Side-chain replacements in a nanobody against Araneus ventricosus ribonuclease H

The target is ribonuclease H from Araneus ventricosus, or possibly one domain of it: MNPIFIYYTDGSKTDGRTGCGIALFRGGEEIKTLSIRLNNDSSVFMAEAYAIKIALLEAQSLNDSTIPVHIFTDSMSVLKSLEAVNDRFQIITDIKTISENLNCSFHWIKAHVGTHGNERADILAKEATYKDDVDVFLGTP

The starting binder is a 114-residue nanobody: QVQLVESGGGLVQAGGSLRLSCAASGSISIIYIMGWYRQAPGKQRELVAAITDKGDIEYADSVKGRFTLSRDNAKNTVYLQMNSLKPEDTAVYYCNVIGGGEYWGQGTQVTVSS

Predicted structure:
């Protein structure tokens, strides 16, 4: 049961610019980060969901299906969407599909209360909003 | 309004044992991860052991086989049994809880004399 992978994820929108932040922790240490600029018409909900999807894809690429993965988000709306039987958004379906082959759990954490990993993900998401170039174009409705 | 109460630290001879406990109380709806970190003087704080709400446990390589982490979910309490203690285990041990927020204990001193 060692190691345990802990991901903190966040989405941010600053002055119309949207970004994602992902921070991976193992053994209490930050071992990988991602900062991803999205197209400007992406919502915060989509940014938060995309951050989770990328964390899952990263976890899938780094380990076999037996290593526990814990994903933390401050987005209650994304978590409620993941619990729903019917998916309104393809990105939620994607997350569910990827997670079926992983030993993963999704957890809510309160924003802005000094949780180190969540603060790291928030910083990374905000840094992504400052990028000039879009890294990923999410579909428009 | 979350309090962590740590106990069980102290002075012990090399080869001895100690049992640390940490009880979480207050306005906690759910706890995802509980564990112990330690910090020796002049060193960075390091993970000792952590347990998740699903029962997954991680140990630092330096303590595997000597330390055992367990939890009592009904009491929101985590226990660290430390056997075969070595002088290099000397540190302040901090309880850490993640559950809606992140919380740290005040720390308890463990001193292992040779």
């Amino acid at each position: 049961m060692n190691p345990i992978f802990i991901y903190y994820t966040d989405g941010s929108k600053t002055d119309g610019r949207t970004g994602c932040g992902i921070a991976l922790f193992r053994g209490g240490e930050e071992i990988k980060t991602l900062s991803i600029r999205l197209n400007n018409d992406s919502s915060v909900f989509m940014a938060e969901a995309y951050a989770i999807k990328i964390a899952l894809l990263e976890a899938q690429s780094l380990n076999d299906s037996t290593i526990p993965v814990h994903i933390f988000t401050d987005s209650m709306s994304v978590l409620k969407s993941l619990e729903a039987v019917n998916d309104r958004f393809q990105i939620i379906t994607d997350i569910k599909t990827i997670s079926e082959n992983l030993n993963c759990s999704f957890h809510w954490i309160k924003a802005h209360v000094g949780t180190h990993g969540n603060e790291r993900a928030d910083i990374l998401a905000k840094e992504a909003t400052y990028k000039d170039d879009v890294d990923v174009f999410l579909g428009t409705p | 309004q979350v309090q962590l109460v740590e106990s069980g630290g102290g002075l012990v001879q090399a080869g001895g044992s100690l049992r640390l406990s940490c009880a979480a109380s207050g306005s906690i709806s759910i706890i995802y991860i509980m564990g112990w970190y330690r910090q020796a003087p002049g060193k960075q704080r390091e993970l000792v052991a952590a347990i998740t709400d699903k029962g997954d446990i991680e140990y630092a390589d330096s303590v595997k086989g000597r330390f055992t982490l367990s939890r009592d979910n009904a009491k929101n309490t985590v226990y660290l049994q430390m056997n075969s203690l070595k002088p290099e285990d000397t540190a302040v041990y901090y309880c850490n809880v993640i559950g809606g927020g992140e919380y740290w204990g005040q720390g308890t001193q463990v001193t292992v004399s040779s």

Numbering runs sequentially along each chain, not by an antibody scheme. Nothing here is measured; structures and binding effects alike are computed.

The site is a stretch of the target's β-sheet and its flanking loops. In the middle, binder Y32, I33 and I98 gather around target F72. On one side CDR2 lies over target I4, P68 and H70, and on the other CDR3 follows the target loop from K110 to H116. Binder framework residues Y37 and L47 rest on target G28 and G27.

1. Y32L replaces the CDR1 tyrosine that lies against target F72 and H107. The mutant is predicted to perform far worse than the parent sequence, here the starting design. No reliable pose emerges, so any role for the lost ring is only an inference.

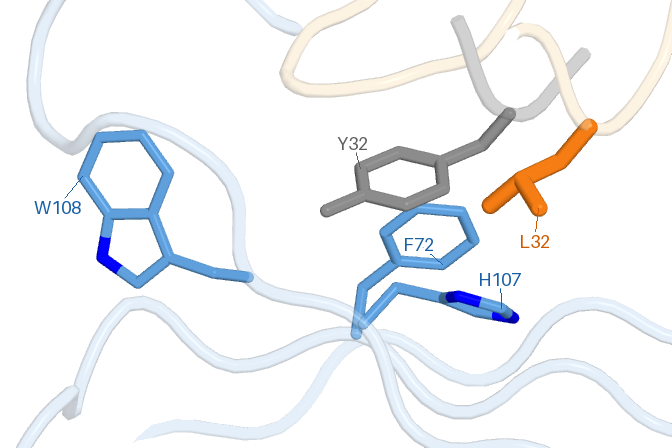
Y32L beside target F72, H107 and W108, with the old side chain gray, the new one orange and target residues blue. Dashes in these pictures mark polar contacts in a single prediction; the text follows the consensus of the predictions, so the two can differ.

2. G101R replaces a CDR3 glycine that only grazes target I109, V113 and T115. Predicted binding is greatly improved, and this becomes the parent sequence. The arginine lies against target V113 and hydrogen-bonds to its backbone, probably anchoring CDR3 well enough to outweigh a lost hydrogen bond between binder E58 and the target I4 backbone.

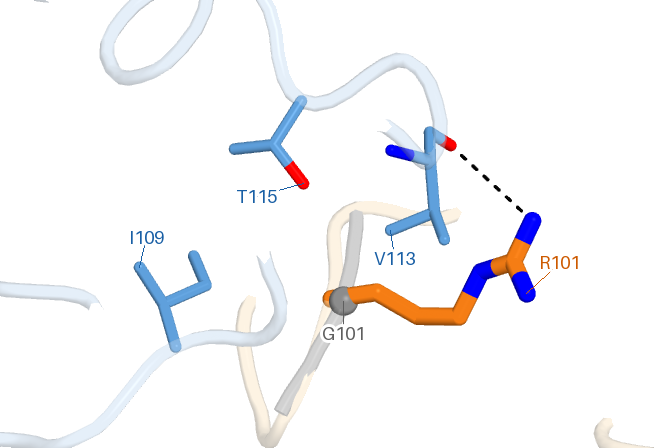
G101R with target I109, V113 and T115.

3. D56P replaces a CDR2 aspartate resting on target P68. Relative to the parent sequence, modelled binding deteriorates sharply. The mutant cannot be placed with confidence; proline restricts the backbone and lacks an amide hydrogen, so it may distort CDR2.

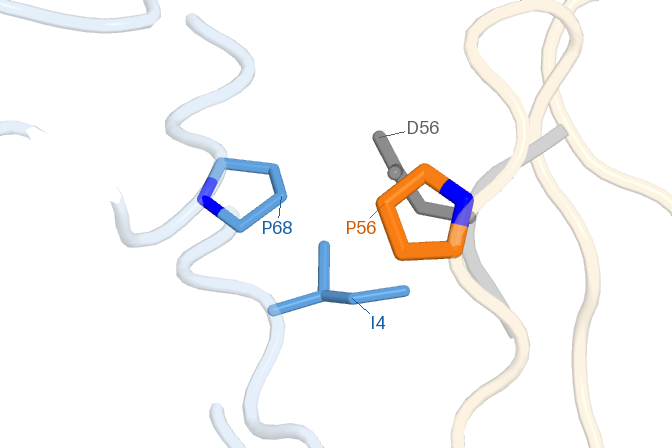
D56P laid onto the earlier pose, with target I4 and P68.

4. Y32M puts methionine where the tyrosine meets target F72 and H107. In the prediction, it performs worse than the parent sequence. Methionine reaches both residues, but binder Y37 loses target G28 and binder E58 loses target P3. A flexible chain may seat the binder less firmly than a flat ring.

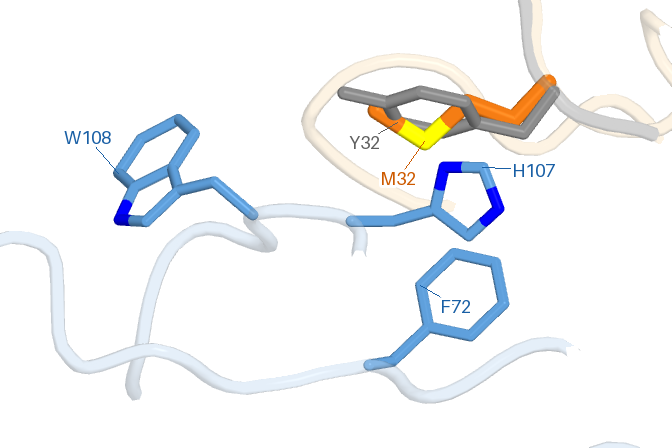
Y32M with target F72, H107 and W108.

5. G100E replaces a CDR3 glycine whose backbone hydrogen-bonds to that of target K110. Predicted affinity is higher than the parent sequence's, and the replacement is carried forward. The glutamate keeps that bond and leans on target W108, while binder Y32 gains a hydrogen bond to the W108 backbone. The side chain seems to fill space that glycine leaves empty.

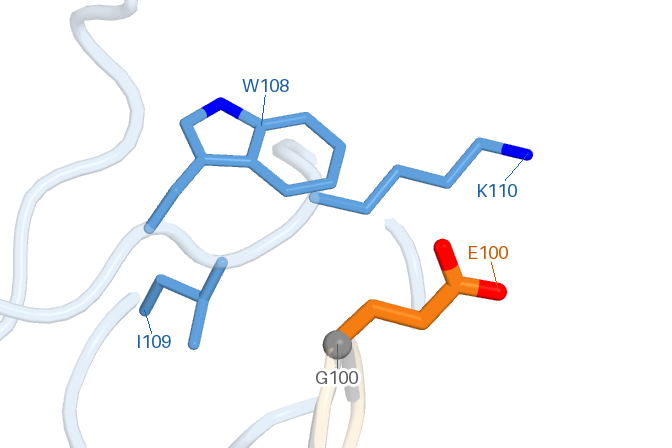
G100E with target W108, I109 and K110.

6. D56E lengthens the aspartate, which in the current parent sequence touches target I4 and P68. The mutant is expected to bind tighter and becomes the new parent. Glutamate retains these contacts and adds a hydrogen bond to target H70, presumably because the extra methylene brings the carboxylate within reach of the imidazole.

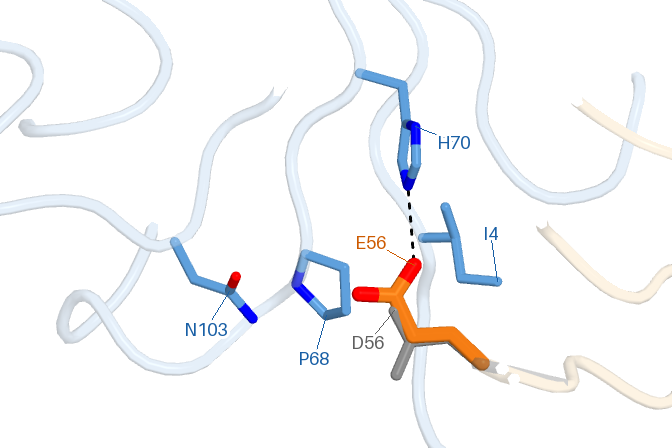
D56E with target I4, P68, H70 and N103.

7. Y32E replaces the tyrosine, which now bonds to the target W108 backbone as well as touching F72 and H107. The mutant is computed to perform far worse than the parent sequence. Glutamate contacts both of those rings and even hydrogen-bonds to target H107, but the W108 bond is gone. Holding a charge against target F72 is probably costly.

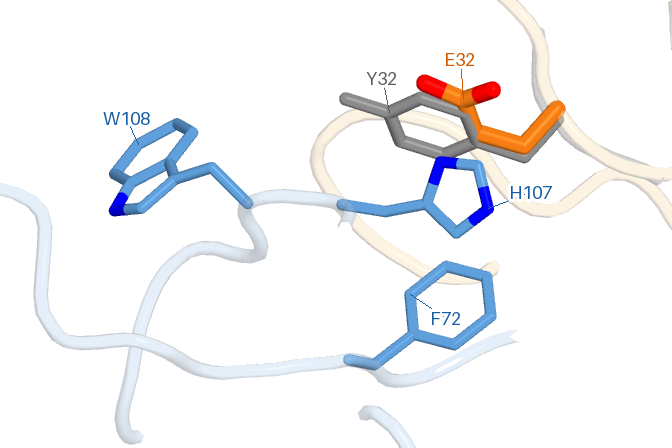
Y32E with target F72, H107 and W108.

8. E56F replaces the glutamate that touches target I4 and P68 and bonds to H70. Predicted binding is greatly weakened. Phenylalanine lies on target P68 and N103, giving up I4 and H70. Binder I33 trades target F72 for H70, and binder Y32 and E102 lose their bonds to target W108 and H116. New contacts from binder Y37 to target G27 and G28 apparently cannot compensate.

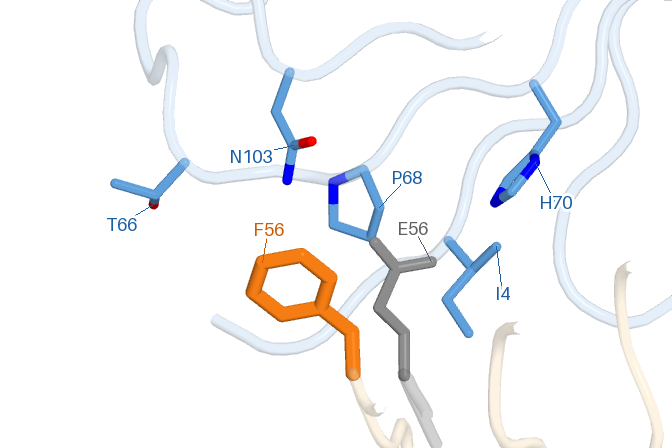
E56F with target I4, T66, P68, H70 and N103.

9. D53N neutralizes a CDR2 aspartate that just brushes target H70 and H107. Modelled binding is essentially unchanged, and the parent sequence stays. Asparagine is equally peripheral, suggesting that this charge matters little. Binder K54 gains a hydrogen bond to target N103 and binder K64 meets target M1, without evident benefit.

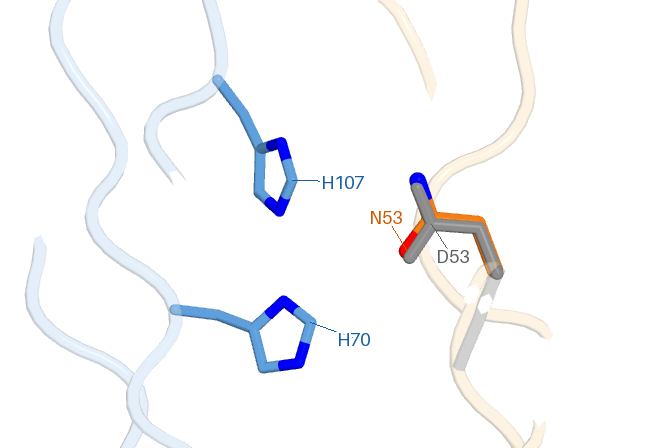
D53N with target H70 and H107.

10. Y32D puts a short acid in place of the tyrosine that engages target F72, H107 and the W108 backbone. In the prediction, it performs far worse than the parent sequence. Aspartate makes no lasting contact, the binder shifts, and its K54 loses a hydrogen bond to target S105. The side chain is probably too short and too polar for this aromatic patch.

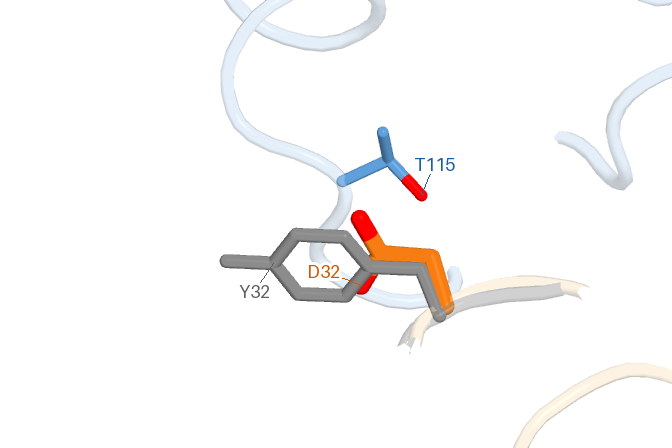
Y32D with the old binder laid onto the new pose, showing target T115.

11. E58F replaces a CDR2 glutamate lying against target I4. Computed affinity is far lower than that of the parent sequence. There is no dependable pose to inspect, though the site may not accept a bulky nonpolar group here.

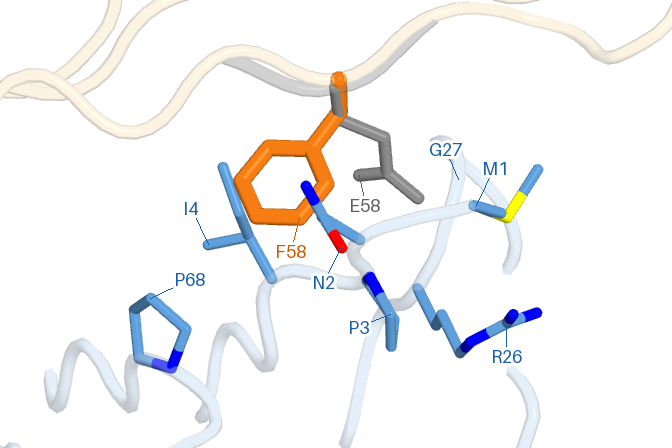
E58F laid onto the earlier pose, with target M1 to I4, R26, G27 and P68.

12. E56N puts a shorter, neutral amide where glutamate reaches target I4, P68 and H70. The mutant is expected to bind more weakly than the parent sequence. Asparagine keeps only target P68. Binder Y37 and E58 gain bonds to the target backbone, but binder I33 loses target F72 and binder E102 its bond to target H116. Reach, and perhaps charge, seem to matter at position 56.

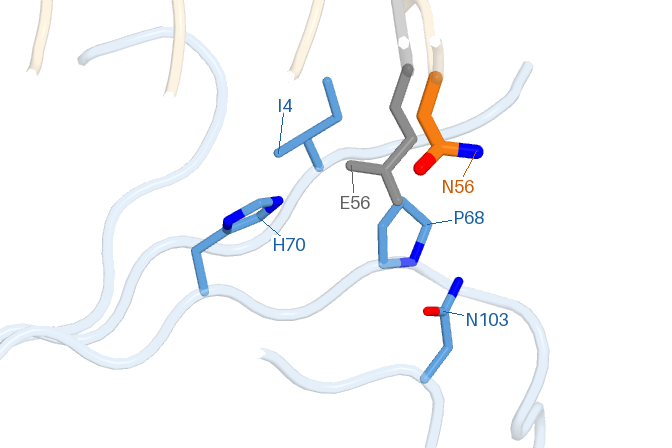
E56N with target I4, P68, H70 and N103.

13. E100Y replaces the glutamate that leans on target W108 and pairs with the K110 backbone. The mutant is predicted to perform on par with the parent sequence, which is retained. Tyrosine preserves both interactions, and binder Y32 now also presses against target W108. The earlier gain over glycine therefore probably comes from packing more than from charge.

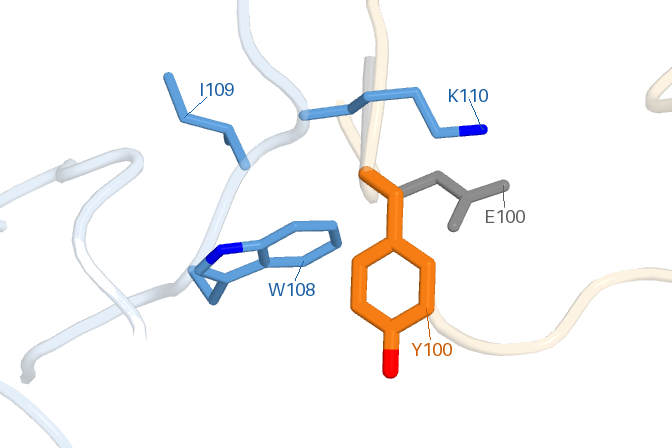
E100Y with target W108, I109 and K110.

14. Y32L recurs, now in a parent sequence whose tyrosine bonds to the target W108 backbone besides touching F72 and H107. Predicted binding is greatly weakened. Leucine still contacts target F72 and H107 but cannot make the hydrogen bond, and binder E58 regains its bond to the target I4 backbone to no avail. Hydrophobic contact alone appears insufficient at position 32.

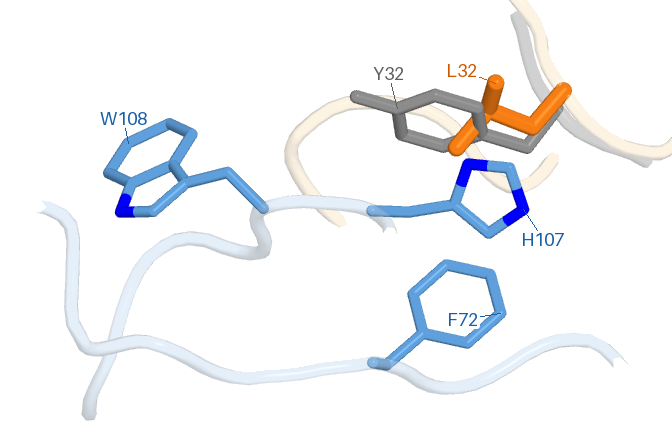
Y32L with target F72, H107 and W108.

15. E58L swaps the glutamate against target I4 for a nonpolar residue of similar size. Relative to the parent sequence, modelled binding deteriorates severely, and no convincing pose is found. Since leucine fares like phenylalanine, lost polarity or charge is a likelier cause than bulk, although the I4 contact alone does not explain it.

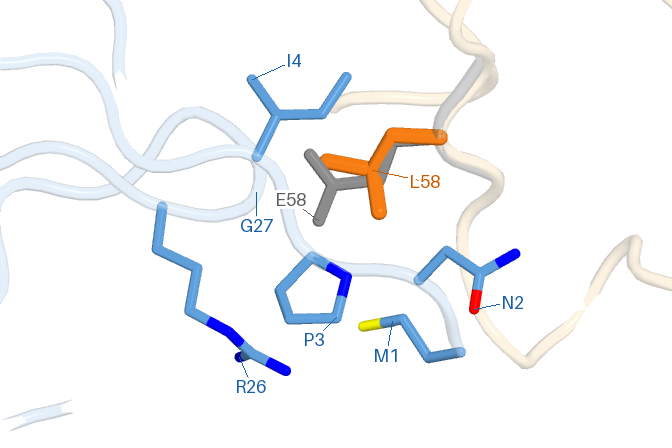
E58L laid onto the earlier pose, with target M1 to I4, R26 and G27.

16. K54V replaces the CDR2 lysine that hydrogen-bonds to target S105. The mutant is expected to bind far more weakly than the parent sequence. Its placement is uncertain, but valine's side chain cannot supply that bond, and its β-branching may also disturb the CDR2 turn.

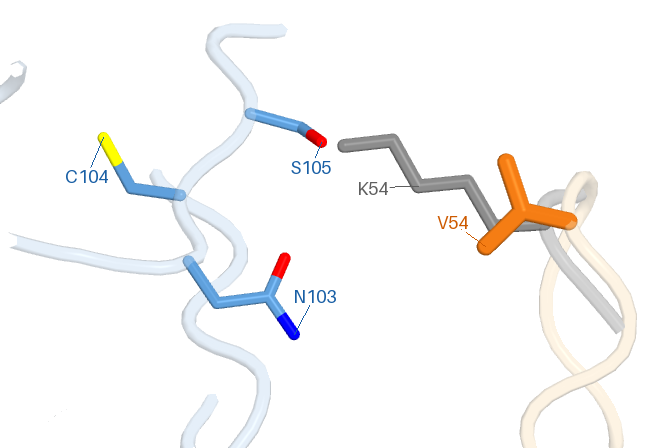
K54V laid onto the earlier pose, with target N103, C104 and S105.

The best design overall is G100E+G101R+D56E, which has a confidently modelled interface and is predicted to bind far better than the start: QVQLVESGGGLVQAGGSLRLSCAASGSISIIYIMGWYRQAPGKQRELVAAITDKGEIEYADSVKGRFTLSRDNAKNTVYLQMNSLKPEDTAVYYCNVIGEREYWGQGTQVTVSS

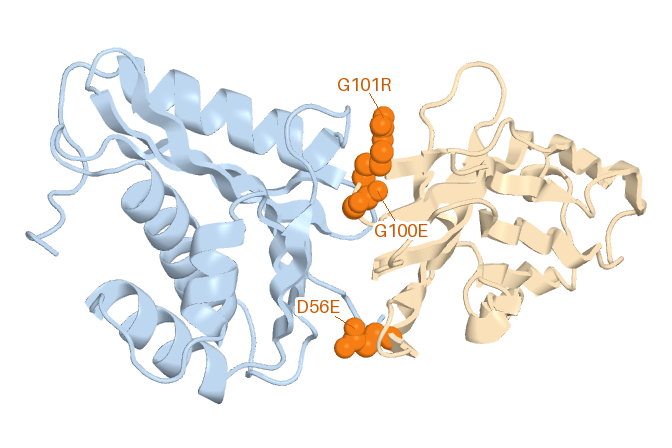
The final complex, with the target pale blue, the binder pale orange and the side chains from D56E, G100E and G101R as orange spheres.

At the centre of the site, the predictions favor tyrosine at binder position 32, with its ring against target F72 and H107 and a hydrogen bond to the W108 backbone. Methionine is poorer, and leucine and the acids are much poorer. Binder I33, Y37, L47, T52, I98 and E102 also contribute contacts, but their preferences are untested.

In CDR2, the predictions favor long polar side chains: lysine at 54 for target S105, glutamate at 56 to reach target H70, and glutamate at 58 beside target I4. Every nonpolar replacement tried at these positions, proline included, is strongly disfavored, whereas position 53 accepts aspartate or asparagine.

In CDR3, they favor side chains over glycine at 100 and 101. Glutamate or tyrosine at 100 covers target W108 while preserving the backbone pairing with K110, and arginine at 101 supplies both packing and a hydrogen bond at target V113.